Stepwise mutation of a nanobody against a LysR-family transcriptional regulator

The starting design was a 118-residue nanobody (VHH) that had no well-defined position on its target, a LysR-family transcriptional regulator from Bacillota, whose sequence here may represent a single domain. All structures and binding outcomes were computed, and none were measured.

Target sequence: MDTRDLRCFRLVYEEGSINKAAGELFITPQGLRRIIRKLEYEFQAVLFERTSTGTIPTEYGDYLYTHSRELLYHMENIK

Starting nanobody: QVKLEESGGGLVQAGGSLRLSCAASGSTFSRMGMGWFRQAPGKEREFVADISKYNDVTYYADSVKGRFTIYRDNYKNTVYLQMNSLKPEDTAVYYCNALADARGLTYWGQGTQVTVSS

Folding the sequences together gives this model.
């Protein structure tokens, strides 16, 4: 897991849409889905649920978002 | 290139209030998540508050919830931290932070000193 993966997660959370977030990142929606699934595997938790109107964070998704700025800061300082 | 400039720090008695400002220049401010961190003498820099770039979703460290409010004004390219019910343990240098998208850079201001006396 690296800081890019978390920043991608944050953008999906804020946009509520994988397609919109992927557009802003200039990557494919499938590529962004792969990044999110990698995080879900690493955290052993589902971060988002798909709905007819978009992408909604799970309870753990909300938790990760709330703490993600601190987590990013600490990850950058380890290196 | 983004430059961040904090202001509004100072000396205040416990129970008082201050509002910090962070002005951004040289960038598209509305495309950045903004936040505040602080560092007390002899301690690690710690997270205080964060505001998202689009929908003004906010998050706070537990130690400041209910007392501090972060908000932004995209027309002025400025993020604010309203600090109420200040305590001596809030004494620190407060840093503004801008988080661009996943491909961009993280930017830090120079900091503004907040000192809360008993």
């Amino acid at each position: 897991m690296d800081t890019r993966d978390l920043r991608c997660f944050r953008l999906v959370y804020e946009e509520g849409s994988i397609n919109k977030a992927a557009g802003e990142l200039f990557i494919t929606p499938q590529g962004l889905r792969r990044i999110i699934r990698k995080l879900e595997y690493e955290f052993q938790a589902v971060l988002f649920e798909r709905t007819s109107t978009g992408t909604i964070p799970t309870e753990y998704g909300d938790y990760l978002y709330t703490h993600s700025r601190e987590l990013l800061y600490h990850m950058e300082n380890i290196k | 290139q983004v430059k961040l400039e904090e202001s509004g720090g100072g000396l205040v008695q416990a129970g008082g209030s201050l509002r910090l400002s962070c002005a951004a220049s040289g960038s598209t401010f509305s495309r950045m998540g903004m936040g505040w961190f602080r560092q007390a003498p002899g301690k690690e820099r710690e997270f205080v508050a964060d505001i998202s770039k689009y929908n003004d979703v906010t998050y706070y460290a537990d130690s400041v919830k209910g007392r501090f409010t972060i908000y932004r004004d995209n027309y002025k390219n400025t993020v604010y931290l309203q600090m109420n019910s200040l305590k001596p343990e809030d004494t620190a240098v407060y840093y503004c932070n801008a988080l661009a998208d996943a491909r961009g850079l993280t930017y830090w201001g120079q900091g503004t000193q907040v000192t809360v006396s008993s």

Residues were numbered sequentially along each chain, not by an antibody scheme. Each step mutated the parent, the best design up to that point, and was compared with it.

Step 1 introduced S52F/L99I in CDR2 and CDR3, where neither original residue had reliable contacts. With these mutations in place, the target was predicted to be engaged less well than by the parent. The variant also lacked a settled pose, so contacts offered no explanation, and it was dropped.

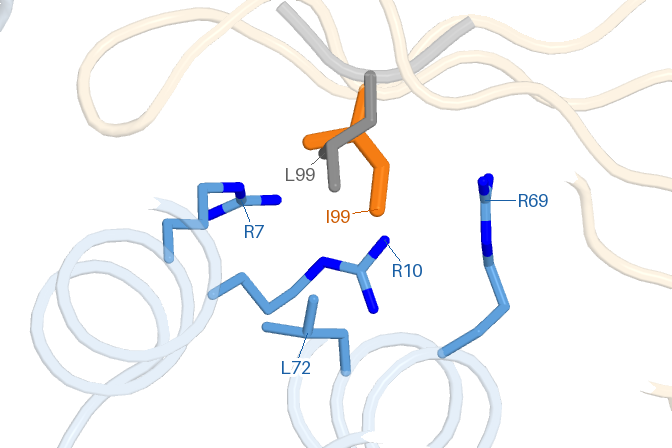
L99I near target Arg7, Arg10, Arg69 and Leu72, with the old side chain gray, the new one orange and target residues blue. Dashes in these pictures mark polar contacts in a single prediction; some don't hold up in repeat predictions, and the text doesn't count them.

Step 2 made G33D/A102Y in CDR1 and CDR3, again at positions with no assignable partners. Modeling suggested that binding was about unchanged. The added charge and aromatic ring produced no defined interface, and the parent was retained.

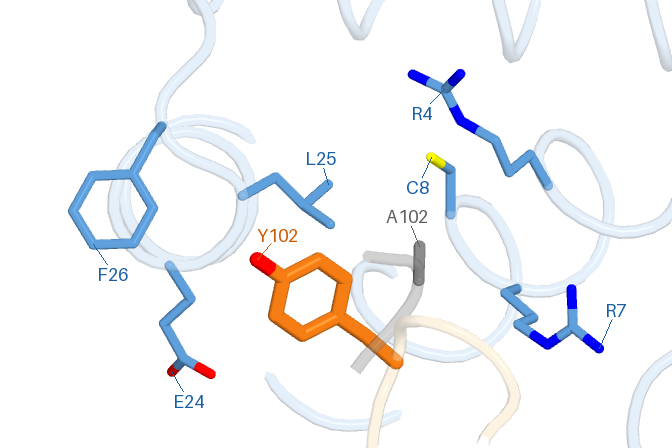
A102Y with target Arg4, Arg7, Cys8, Glu24, Leu25 and Phe26.

Step 3 combined L99K/G104A, both in the still unplaced CDR3. The predicted effect on binding was unfavorable. The pose remained uncertain, leaving the cause unknown, and neither mutation was kept.

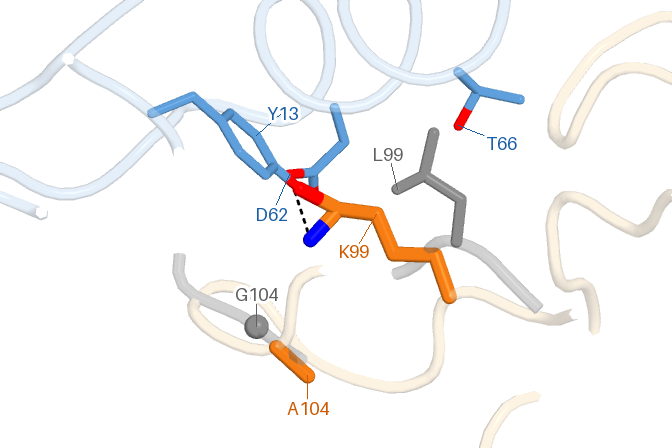
L99K/G104A with target Tyr13, Asp62 and Thr66, the old binder laid onto the new pose.

Step 4 tested G33V alone, replacing a CDR1 glycine with no known contacts. The mutation was predicted to weaken binding. Val33 could not be placed reliably against the target either, so the parent stood.

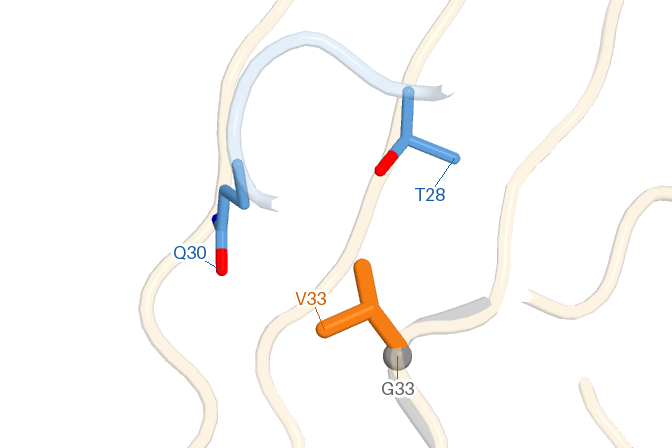
G33V with target Thr28 and Gln30, the old binder laid onto the new pose.

Step 5 made Y59V in CDR2, where the tyrosine had no established partner. The nanobody's modeled hold on the target became far tighter. A well-defined pose emerged, with Val59 lying against the target's helical residues Tyr65 and Thr66. A compact hydrophobic side chain probably fitted where the long phenol could not. This variant became the parent.

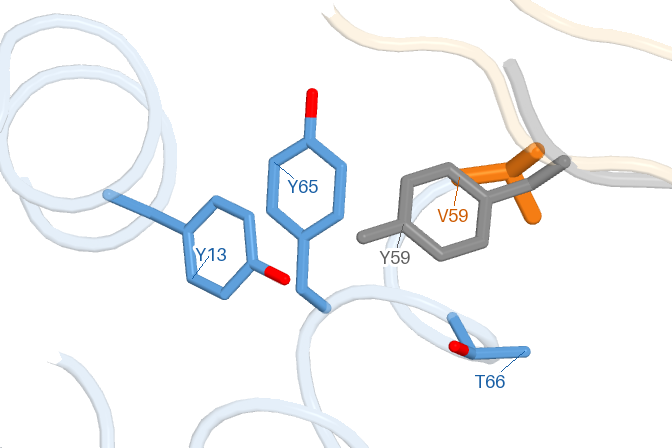
Y59V with target Tyr13, Tyr65 and Thr66.

Step 6 introduced D101R/T106F in CDR3. Asp101 had only grazed target Arg7, and Thr106 target Glu76. The predicted effect was a large reduction in binding. Arg101 still only brushed Arg7, although Phe106 packed against target Leu72, Tyr73 and Glu76, and binder Asn97 gained a backbone hydrogen bond to Arg69. Placing a positive charge near the target's arginines may have outweighed that packing, but the mutations were not tested separately. Both were discarded.

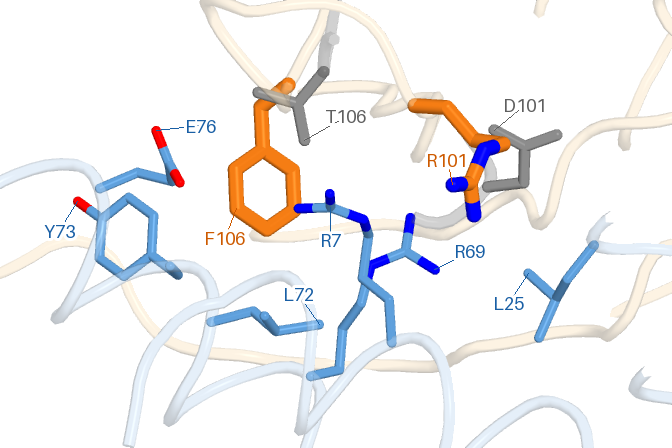
D101R/T106F with target Arg7, Leu25, Arg69, Leu72, Tyr73 and Glu76, the old binder laid onto the new pose.

Step 7 made L99Y, replacing a CDR3 leucine that now rested on target Arg10, Arg69 and Leu72. With tyrosine in place, the target was predicted to be engaged better. Tyr99 kept the packing against Arg69 and formed a hydrogen bond to Arg10. A ring with a polar tip plausibly suited this charged patch better than a purely aliphatic side chain. The mutation was carried forward.

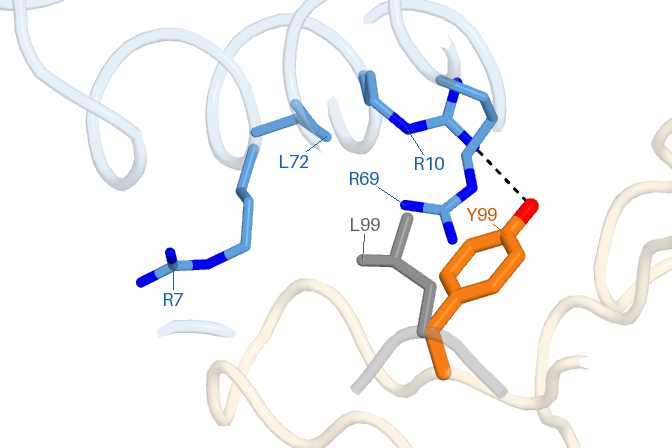
L99Y with target Arg7, Arg10, Arg69 and Leu72.

Step 8 paired Y54K/T106N, in CDR2 and CDR3. The old residues made only marginal contact, Tyr54 with target Glu15 and Thr106 with Glu76. The modeled complex suggested tighter binding. Lys54 formed a salt bridge with Glu15, and Asn106 hydrogen-bonded to target Arg69. Binder Lys53 also gained a salt bridge with Glu14, while binder Ala102 lost its packing on Glu24. Both new residues appeared to turn glancing contacts into complementary polar ones, though their separate contributions were unknown. The pair was kept.

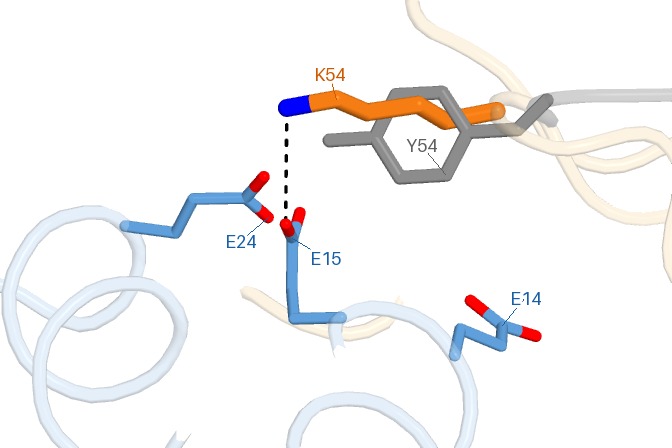
Y54K with target Glu14, Glu15 and Glu24.

Step 9 tested R103S, removing a CDR3 arginine that had no persistent contact with the target. The predicted effect on binding was essentially null. Ser103 lightly touched target Arg7, and the hydrogen bond from binder Asn106 to Arg69 disappeared. The arginine seemed to contribute little, and the parent was left unchanged.

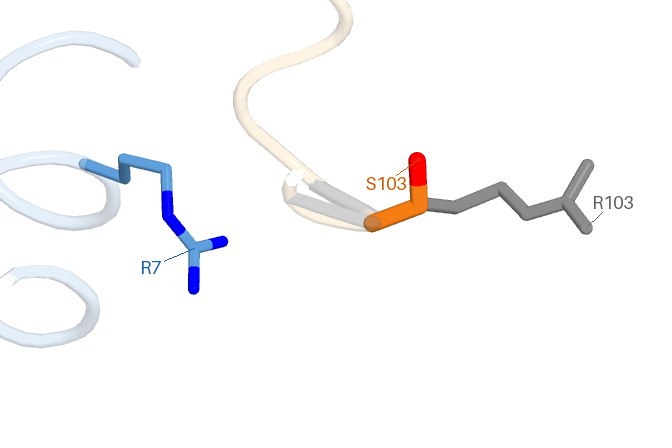
R103S with target Arg7.

Step 10 made S52I in CDR2, where the serine sat against target Glu14. The mutation was predicted to weaken binding greatly. Ile52 lay against target Tyr65 instead, binder Lys53 lost its salt bridges with Glu14 and Glu24, and binder Phe37 replaced Phe47 against Arg69. These scattered changes suggested that the bulkier, nonpolar residue had shifted the whole nanobody, a reading compatible with the earlier result for the pair containing S52F. Ser52 was retained.

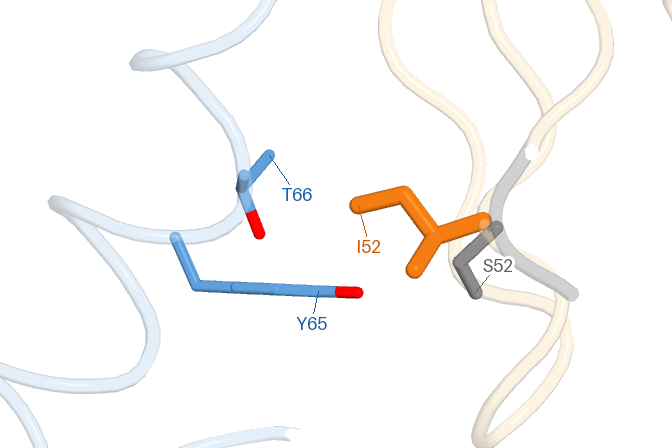
S52I with target Tyr65 and Thr66, the old binder laid onto the new pose.

Step 11 combined G33V/K53E/R103S, one mutation in each CDR. Gly33 and Arg103 had no lasting contacts, whereas Lys53 formed salt bridges with target Glu14 and Glu24. The predicted hold on the target was tighter, and the triple mutant became the parent. Val33 grazed target Arg10 and Glu14, Ser103 grazed Arg7, and Glu53 had no steady partner. Binder Arg31 now bridged to Glu15 and Glu24, and binder Phe37 packed on Arg69. Binder Asp50 lost its salt bridge with Arg10 and its packing on Arg69, and Tyr99 lost its hydrogen bond to Arg10.

Arg31 may have taken over from Lys53 at the acidic patch, but no single mutation could be credited. On their own, G33V had been predicted to be unfavorable in the unplaced starting design and R103S to be neutral, so the gain may have depended on the combination and its background.

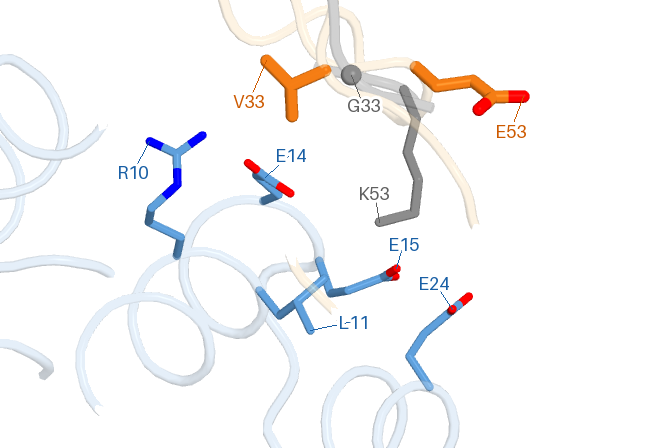
K53E and G33V with target Arg10, Leu11, Glu14, Glu15 and Glu24.

Step 12 made Y99F. In the current parent, Tyr99 lay against target Arg7, Arg69, Leu72 and Glu76 and hydrogen-bonded to Glu76. The computed effect was a large reduction in binding, and the nanobody no longer adopted a dependable pose. Because only the hydroxyl had been removed, its hydrogen bond was probably an important anchor, in keeping with the advantage of tyrosine over leucine. Tyr99 stayed.

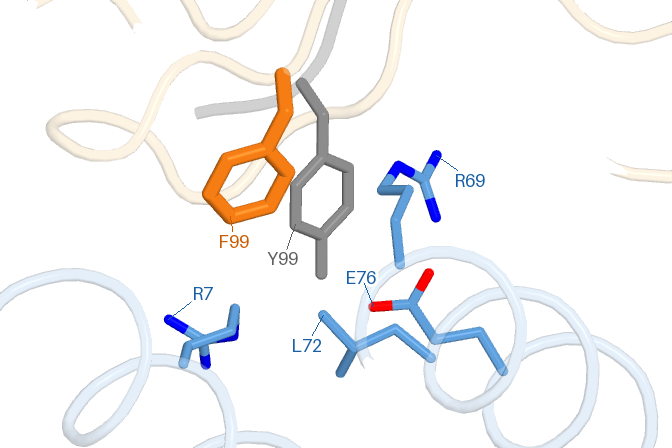
Y99F with target Arg7, Arg69, Leu72 and Glu76, the variant laid onto the parent's pose.

Step 13 introduced V57H/N97H. Val57 in CDR2 was nestled against target Tyr13 and Tyr65, and Asn97 in CDR3 hydrogen-bonded to Arg69. With the two histidines in place, the target was predicted to be engaged far less well. His57 kept both packing partners and added a hydrogen bond to Tyr13, while His97 both bonded to and packed on Arg69. Binder Asn106 gained a hydrogen bond to Glu76, but binder Phe47 lost its backbone hydrogen bond to Glu70, Ser52 its packing on Glu14, and Tyr99 its packing on Glu76. The larger rings may have gained local contacts by displacing the wider interface. The pair was rejected.

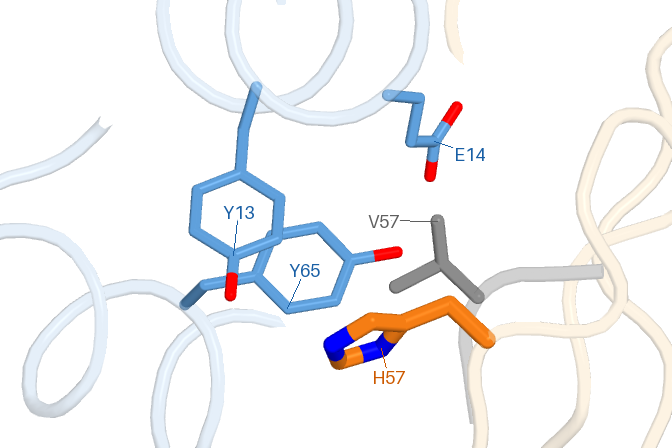
V57H with target Tyr13, Glu14 and Tyr65.

Step 14 made V57T/V59Y in CDR2, where the two valines together covered target Tyr13, Tyr65 and Thr66. Modeling suggested much looser binding, and the defined pose was lost. Restoring Tyr59 reversed the mutation that had first settled the complex and was the likelier cause, although a polar threonine at position 57 may have contributed. Both valines were kept.

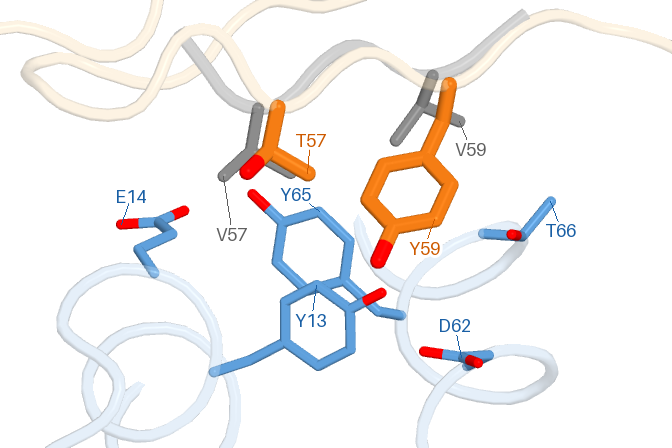
V57T/V59Y with target Tyr13, Glu14, Asp62, Tyr65 and Thr66, the variant laid onto the parent's pose.

Step 15 combined S52G/Y99M, altering the serine against target Glu14 and the tyrosine among Arg7, Arg69, Leu72 and Glu76. The predicted effect was unfavorable. Gly52 made no stable contact, and Met99 reached only Arg69 and Leu72. Binder Asn106 gained a hydrogen bond to Glu76, while Phe47 lost its backbone bond to Glu70. Either smaller contact set could have been responsible. The decline was milder than with Y99F, which the missing hydroxyl alone did not explain. The parent was retained.

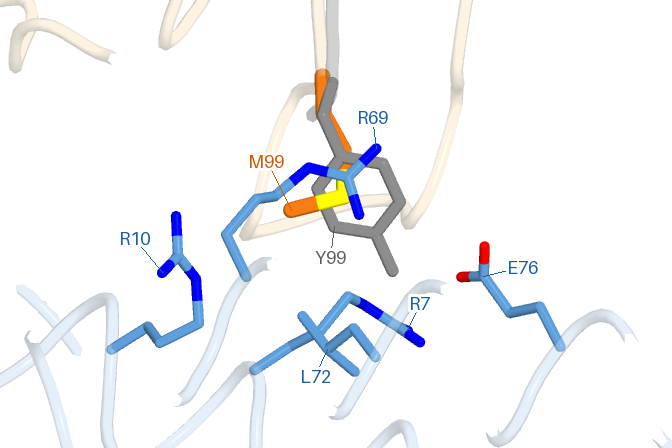
Y99M with target Arg7, Arg10, Arg69, Leu72 and Glu76.

Step 16 tested S103V in CDR3, where the serine was only just in contact with target Arg7. The mutation was predicted to weaken binding and was not kept. Val103 touched Arg7 just as lightly. Binder Asn106 again bonded to Glu76, but the Phe47 backbone bond to Glu70 and the Lys54 salt bridge with Glu15 were lost. The local contacts did not explain the result, though the branched side chain may have altered the loop's shape.

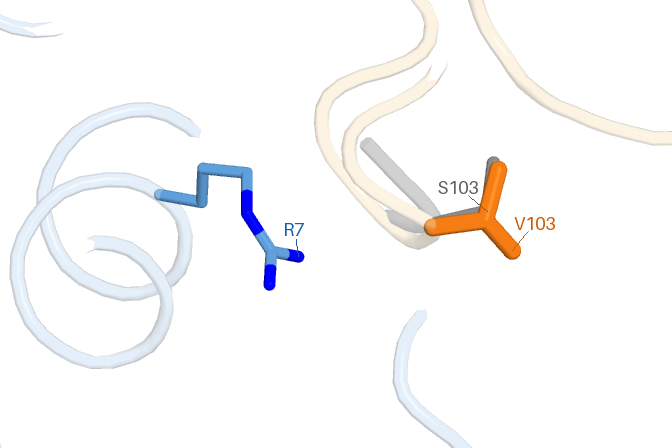
S103V with target Arg7.

The best design overall was that of step 11, carrying G33V/K53E/Y54K/Y59V/L99Y/R103S/T106N. It had a well-defined modeled interface and was predicted to bind far better than the starting design.

Final nanobody: QVKLEESGGGLVQAGGSLRLSCAASGSTFSRMVMGWFRQAPGKEREFVADISEKNDVTVYADSVKGRFTIYRDNYKNTVYLQMNSLKPEDTAVYYCNAYADASGLNYWGQGTQVTVSS

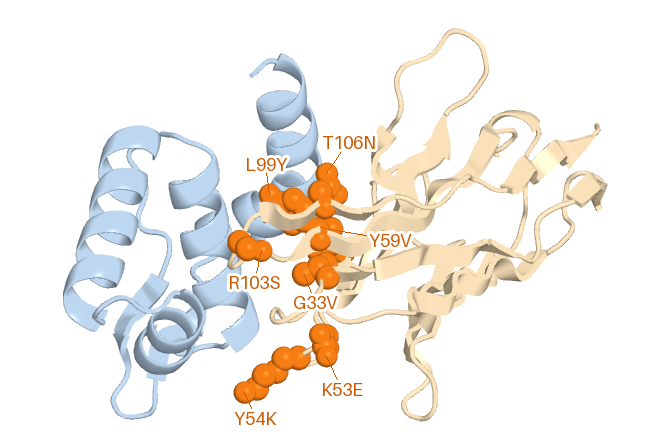
The whole final complex, with the target pale blue, the binder pale orange and side chains that differ from the start as orange spheres.

Against this helical surface, the predictions favored two features most clearly: a compact hydrophobic residue at binder position 59, against target Tyr65 and Thr66, and a tyrosine at 99, packing among Arg7, Arg69 and Leu72 and hydrogen-bonding to Glu76. They also favored keeping Val57 against Tyr13 and Tyr65, and a small polar serine at 52 beside Glu14.

Complementary polar residues surrounded these contacts in the preferred model, although most were not tested individually. Binder Arg31 and Lys54 supplied positive charge to target Glu15, with Arg31 also reaching Glu24, while binder Asp101 paired with Arg10. Binder Asn97 and Asn106 hydrogen-bonded to Arg69, and the backbone of 101 and 102 to Arg7. The framework contributed as well, with Phe37, Arg45 and Trp108 on target Tyr73, and Phe47 on Arg69 and Glu70.

The predictions disfavored tyrosine at 59, bulky nonpolar residues at 52, loss of the hydroxyl at 99 and valine at 103. They also disfavored histidines at 57 and 97 together, and arginine at 101 with phenylalanine at 106, two pairs whose added local contacts came with much weaker predicted binding.